User: Which surface of its target, a thioredoxin family protein from Bacillaceae, does this nanobody cover?

Target: MDKVYFYTKENCSLCDDAEAFLEMFQQDYEFEIEKRDIYTNDDWLEKYHLLIPVITIKDIELDCEHVDYGTLQRTIEDNLPIRKR

Starting binder: QVQLQESGGGLVQPGGSLRLSCAASGSISSSVLMGWYRQAPGKQREPVAISGNPYLTYYAEPVKGRFTISRDNAQNKVYLQMNSLKPEDTAVYYCWLFRKGRSGASWGQGTQVTVSS

Here is the predicted structure of the unmutated complex.
Amino acid sequence: MDKVYFYTKENCSLCDDAEAFLEMFQQDYEFEIEKRDIYTNDDWLEKYHLLIPVITIKDIELDCEHVDYGTLQRTIEDNLPIRKR
Amino acid sequence: QVQLQESGGGLVQPGGSLRLSCAASGSISSSVLMGWYRQAPGKQREPVAISGNPYLTYYAEPVKGRFTISRDNAQNKVYLQMNSLKPEDTAVYYCWLFRKGRSGASWGQGTQVTVSS
């Protein structure tokens, strides 16, 4: 199953909104969400603390300036399989 | 479970306005998406506008600049202000809610919007 990496932190309303959009798309597309709290890993914190939320789909990285419904939908649709019923 | 009830639909002339309201009857915890989908005759249900809490907002291309979504979290309501209505906006409009960590969405029963002279 394809994985989507989600870099986030506690007490981040934009991150919470982004996670909700990911879970919404997961209803129609087959992928797993790997949530990564940046405060649990020094490399993630150093790399992402000014960019969260960051969503990685295949080789595509969407940061806080690019996470929106349309960009997520297109990126998921282009790279991840539709969920079979 | 959360129950959703729409109101504000009706018949309106082209160029007119309507304001849809949706009330959630159950408690809404944090991190929910609320919004509106619509289904025209012979078409699939499609998203119209979706609001995060509060940062991420989506509008479908055909409604950008004409429709405005807003939320009243204190009253557990979401609104859709629809201006400059066109016959193409004719559809059943469904209130919609999605909670993080829950399976599936919650849907209202729908309210008819008809734009015709």

Advisor: It covers a mostly helical stretch of the target from Ser13 to Gln27, plus nearby Tyr69. There, hydrophobic Leu14, Phe21 and Met24 lie among acidic Asp17, Glu19 and Glu23. All structures and outcomes here are computed predictions, untested by experiment.

User: Call the best binder so far the baseline, and make each swap on it. Do valine in place of Met34, glycine in place of Pro54 and tyrosine in place of Ser103 sacrifice binding strength?

Advisor: No, predicted strength improves, and this design becomes the baseline. Binder positions 34 in CDR1 and 103 in CDR3 make no lasting contact before or after. In CDR2, Pro54 grazes target Ser13 and Asp17, and glycine grazes only Asp17. These contacts do not explain the gain.

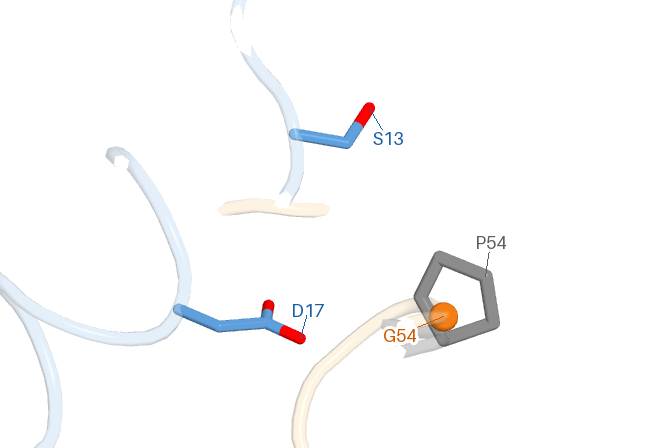
Glycine in place of Pro54 near target Ser13 and Asp17, with the old side chain gray, the new residue orange and the target blue. In every panel, a dashed line is a polar contact in that particular model; the text counts only contacts that most of the models share.

User: What happens with phenylalanine in place of both Tyr55 and Leu56, and lysine in place of Tyr58?

Advisor: Predicted binding deteriorates sharply. In the baseline's CDR2, Tyr55 rests on target Ser13 and Leu14, Leu56 nestles among Leu14, Asp17, Ala18, Phe21 and Val67, and Tyr58 meets Tyr69. The new design has no reliable placement, so its contacts are unknown.

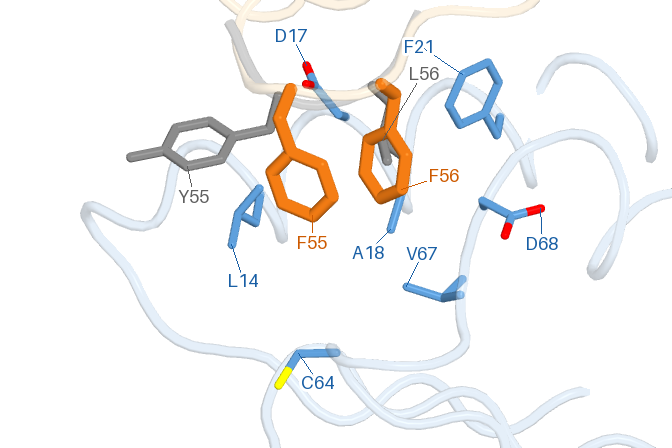
Phenylalanine in place of Tyr55 and Leu56, near target Leu14, Asp17 and Phe21.

User: Do methionine in place of both Leu33 and Tyr55, and phenylalanine in place of Tyr58, strengthen binding?

Advisor: No, modelled binding gets far weaker. Leu33 in CDR1 sits against target Ala20, Phe21 and Met24. Flexible methionines may fit less snugly, but no trustworthy pose confirms that.

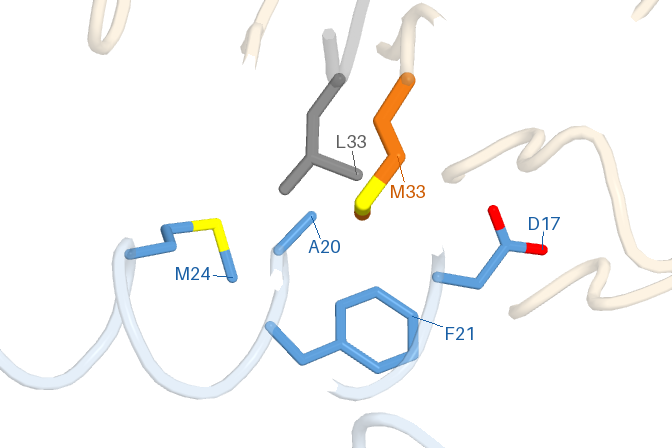
Methionine in place of Leu33, near target Ala20, Phe21 and Met24.

User: If the baseline acquires leucine in place of Ser30, phenylalanine in place of Leu33 and leucine in place of Ile50, which way does binding move?

Advisor: Steeply downward, the predictions say, leaving the pose uncertain. Binder Ser30 only brushes target Asp17, while Leu33 and CDR2's Ile50 both touch target Phe21. Their replacements remain hydrophobic, so shape may be the problem.

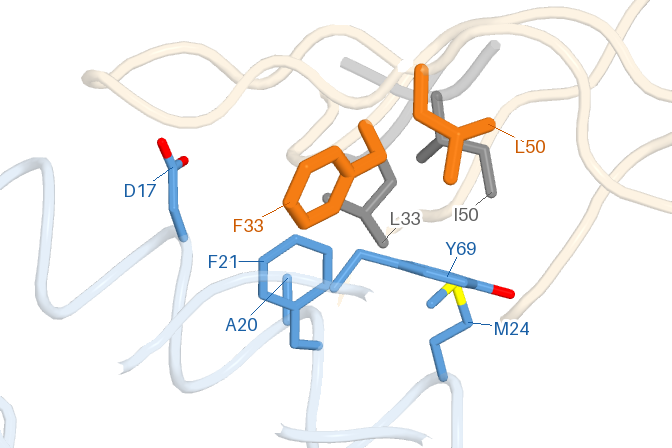
Phenylalanine in place of Leu33 and leucine in place of Ile50, near target Phe21, Met24 and Tyr69.

User: Are phenylalanine in place of Leu33, serine in place of Gly54 and leucine in place of Tyr58 favourable or unfavourable?

Advisor: Strongly unfavourable, as modelled, with no dependable pose. A ring at binder position 33 could crowd the target helix, and leucine at 58 removes target Tyr69's aromatic partner. Neither effect is isolated.

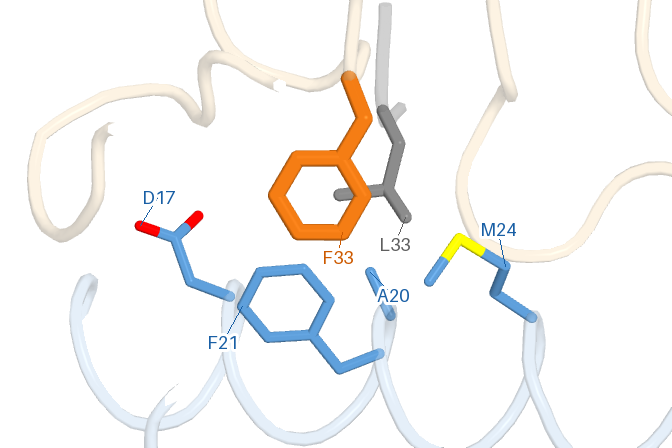
Phenylalanine in place of Leu33, near target Ala20, Phe21 and Met24.

User: Were the binder to carry tyrosine in place of Leu33, phenylalanine in place of Leu56 and tryptophan in place of Tyr58, how would it fare?

Advisor: It is expected to fare far worse than the baseline. Both leucines touching target Phe21 become bulky rings, which may not fit, though the new contacts cannot be established.

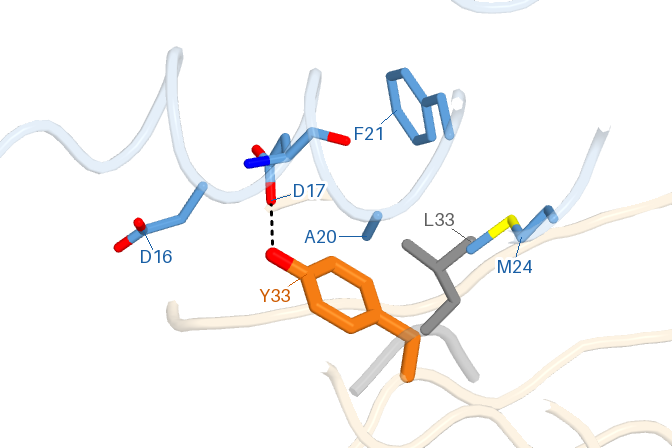
Tyrosine in place of Leu33, near target Asp17, Ala20, Phe21 and Met24.

User: Do serine in place of Asn53, leucine in place of Tyr58 and methionine in place of Phe98 sacrifice strength?

Advisor: Yes, much predicted strength is lost. Binder Asn53 has a backbone hydrogen bond with target Asp17, and Phe98 in CDR3 lies across target Glu23, Met24 and Gln27. Removing two rings may cost packing, but no clear pose emerges.

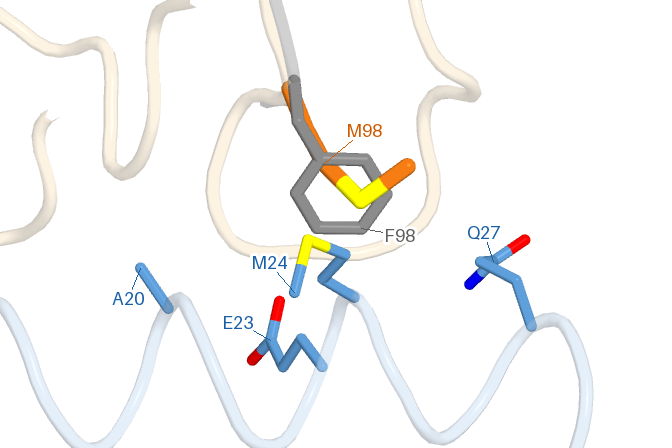
Methionine in place of Phe98, overlaid on the baseline pose near target Glu23, Met24 and Gln27.

User: What happens with asparagine in place of Gly52, threonine in place of Gly54 and leucine in place of Tyr58?

Advisor: Computed binding deteriorates greatly, and the placement is unreliable. Both binder glycines skim target Asp17. Adding side chains might distort CDR2, and leucine may suit target Tyr69 less well than a ring.

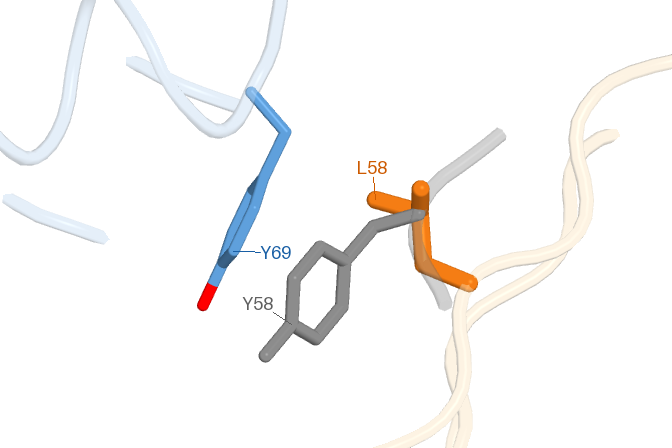
Leucine in place of Tyr58, near target Tyr69.

User: Does tryptophan in place of Tyr58, alone, strengthen binding?

Advisor: No, predicted binding gets weaker. Tryptophan still meets target Tyr69, but binder Tyr55 loses its contact with target Leu14, suggesting that the larger ring nudges the loop.

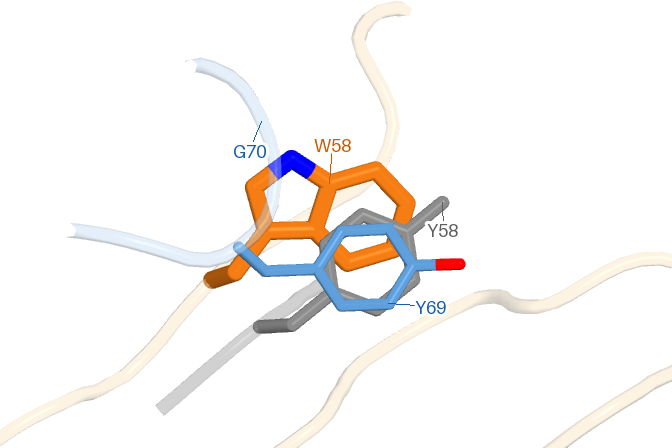
Tryptophan in place of Tyr58, near target Tyr69 and Gly70.

User: Suppose the baseline acquires valine in place of Leu33, serine in place of Leu56 and tyrosine in place of Lys100. Where does binding move?

Advisor: Far downward in the prediction, and the pose shifts. Ser56 holds none of leucine's contacts, Val33 touches target Asp17 and Ala20, and CDR3's Tyr100 trades lysine's salt bridge with target Glu19 for packing against Asp16. Binder Phe98 loses target Met24 and Gln27, while framework Tyr37 and Pro47 reach target Tyr69. Losing Leu56's hydrophobic bulk is one plausible cause.

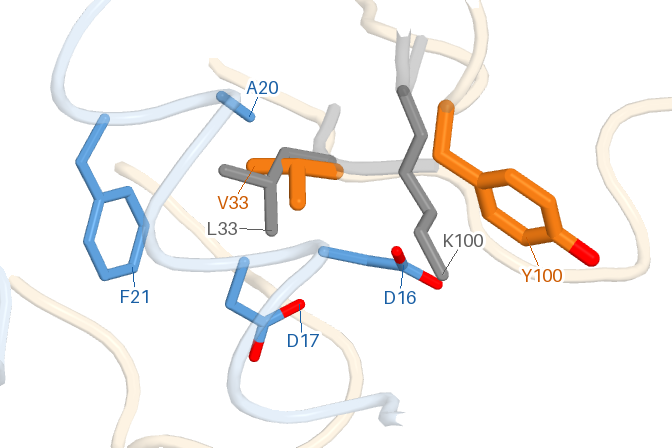
Tyrosine in place of Lys100 and valine in place of Leu33 near target Asp16, Asp17 and Ala20, with the old binder overlaid on the new pose.

User: State whether arginine in place of Gly52, asparagine in place of Gly54 and isoleucine in place of Leu56 are favourable or unfavourable.

Advisor: Very unfavourable, by prediction, with no credible pose. Larger residues may crowd CDR2 beside target Asp17, where binder Asn53, Tyr55 and Leu56 make backbone hydrogen bonds.

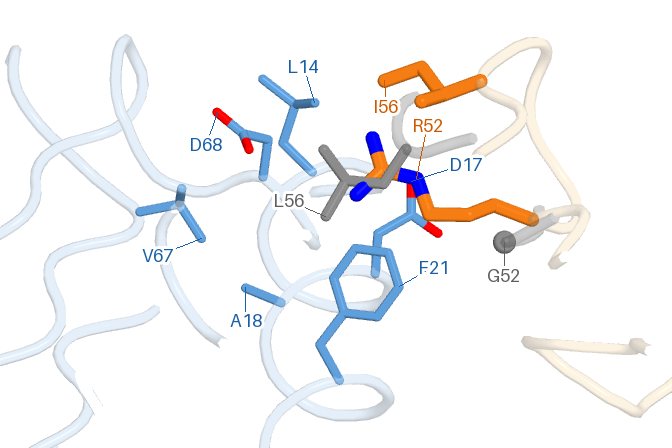
Isoleucine in place of Leu56 and arginine in place of Gly52, near target Leu14, Asp17 and Phe21.

User: How would the binder fare with serine in place of Gly52, arginine in place of Tyr58 and glycine in place of Phe98?

Advisor: Far worse than the baseline, as computed. The rings facing target Tyr69 and Met24 both disappear, which plausibly costs packing, although the resulting arrangement is uncertain.

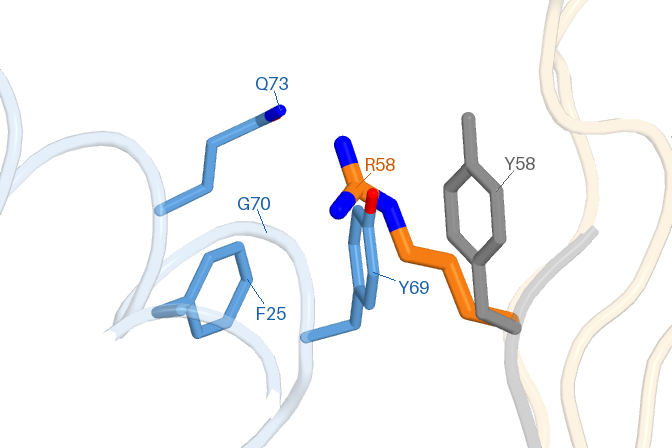
Arginine in place of Tyr58, overlaid on the baseline pose near target Phe25, Tyr69 and Gln73.

User: Do valine in place of Leu33, tryptophan in place of Tyr58 and threonine in place of Trp96 sacrifice strength?

Advisor: No, predicted strength improves, making this design the baseline. Val33 keeps target Ala20, Phe21 and Met24, Trp58 covers target Gly70 as well as Tyr69, and CDR3's Thr96 gives up target Met24. Binder Tyr37 gains a hydrogen bond to target Tyr69, Pro47 leans against that same residue, and Tyr55 adds packing with target Asp17.

Trp58 alone is predicted to hurt, so context matters. Smaller residues at 33 and 96 may let the binder settle in a way that accommodates it.

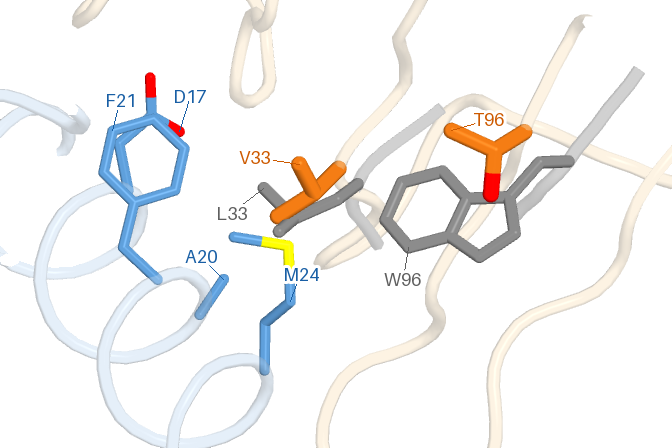
Valine in place of Leu33 and threonine in place of Trp96, near target Ala20, Phe21 and Met24.

User: What happens with serine in place of Ile50, lysine in place of Tyr55 and aspartate in place of Leu56?

Advisor: Modelled binding deteriorates severely, with no convincing pose. The original residues cover target Leu14, Phe21 and Tyr69. Polar replacements probably suit that surface poorly, and aspartate may repel target Asp17.

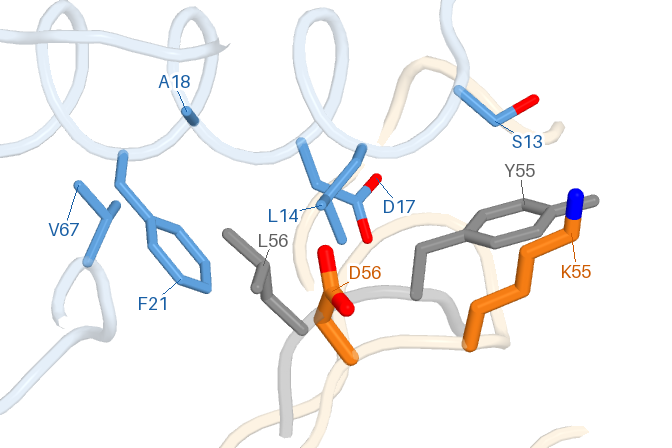
Aspartate in place of Leu56 and lysine in place of Tyr55, overlaid on the baseline pose near target Leu14, Asp17 and Phe21.

User: Does tyrosine in place of Phe98 strengthen binding?

Advisor: No, it is predicted to weaken binding. The ring still lies across target Glu23, Met24 and Gln27, and gains a hydrogen bond to Glu23. Perhaps that bond does not repay the cost of stripping water from the hydroxyl.

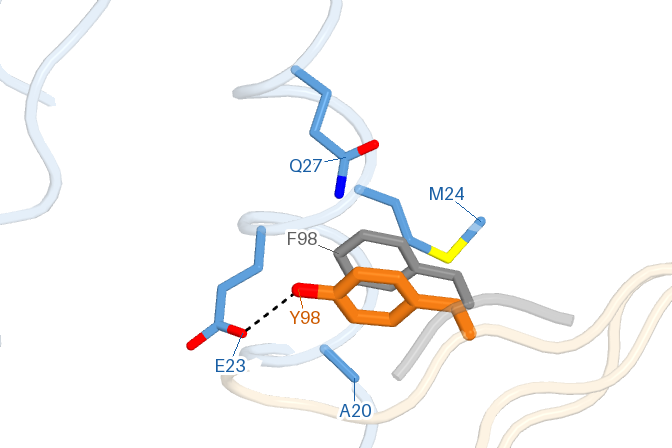
Tyrosine in place of Phe98, near target Glu23, Met24 and Gln27.

User: If the baseline acquires isoleucine in place of both Val33 and Leu56, and histidine in place of Trp58, which way does binding move?

Advisor: Downward, as modelled. Both isoleucines keep the earlier contacts, and Ile56 adds target Tyr69. However, His58 holds Tyr69 without reaching target Gly70, and binder Tyr37 and Pro47 both lose Tyr69, which may explain the decline.

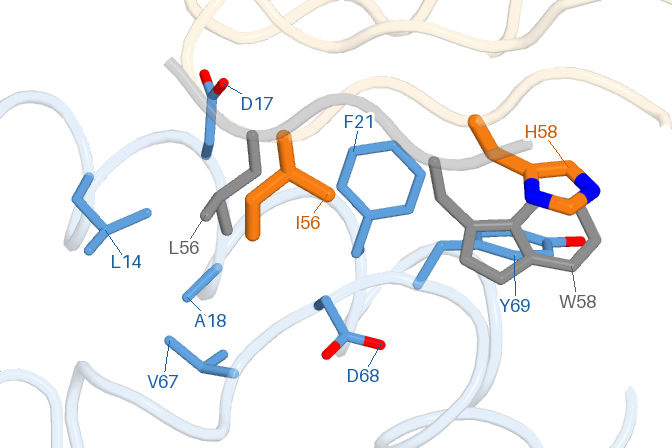
Isoleucine in place of Leu56 and histidine in place of Trp58, near target Leu14, Phe21 and Tyr69.

User: Is threonine in place of Ala105 favourable or unfavourable?

Advisor: Favourable, by prediction, and the swap joins the baseline. Ala105 in CDR3 has no stable contact, whereas threonine hydrogen-bonds to target Gln27 through both backbone and side chain. Binder Val32 also gains target Ala20. These additions apparently outweigh losing the bond from binder Tyr37 to target Tyr69.

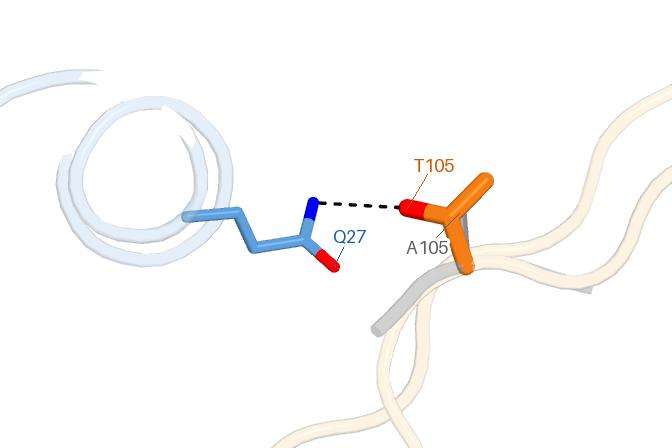
Threonine in place of Ala105, near target Gln27.

User: Which design is best overall?

Advisor: This one: QVQLQESGGGLVQPGGSLRLSCAASGSISSSVVVGWYRQAPGKQREPVAISGNGYLTWYAEPVKGRFTISRDNAQNKVYLQMNSLKPEDTAVYYCTLFRKGRYGTSWGQGTQVTVSS

It carries Val33, Val34, Gly54, Trp58, Thr96, Tyr103 and Thr105. Its predicted binding is far better than the starting binder's, and its interface is modelled with confidence.

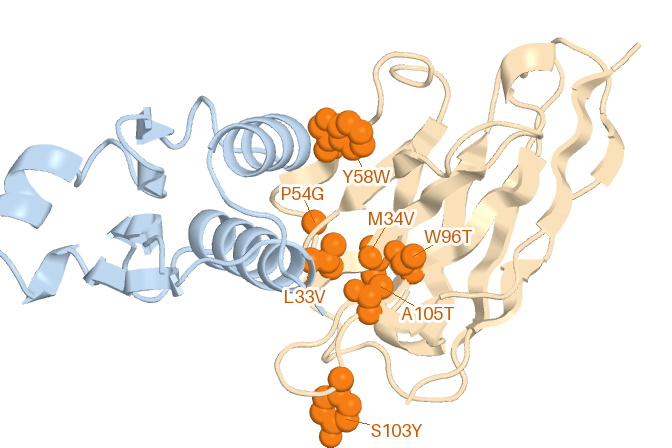
The final complex, with the target pale blue, the binder pale orange and side chains that differ from the start as orange spheres.

User: What does this target want from a binder?

Advisor: The predictions favor aliphatic side chains at binder positions 33, 50 and 56 around target Phe21. They also favor a CDR2 with small residues at 52 and 54 and backbone hydrogen bonds to target Asp17. Binder rings at 55, 58 and 98 cover target Leu14, Tyr69 and Met24 respectively, with Trp58 favored only alongside Val33 and Thr96. At the polar edge, binder Lys100 pairs with target Glu23, and Thr105 bonds to target Gln27.

They disfavor tyrosine at 98 and, on the less direct evidence of combined swaps, rings at 33 or 56, polar residues at 56 and non-aromatic residues at 58 or 98.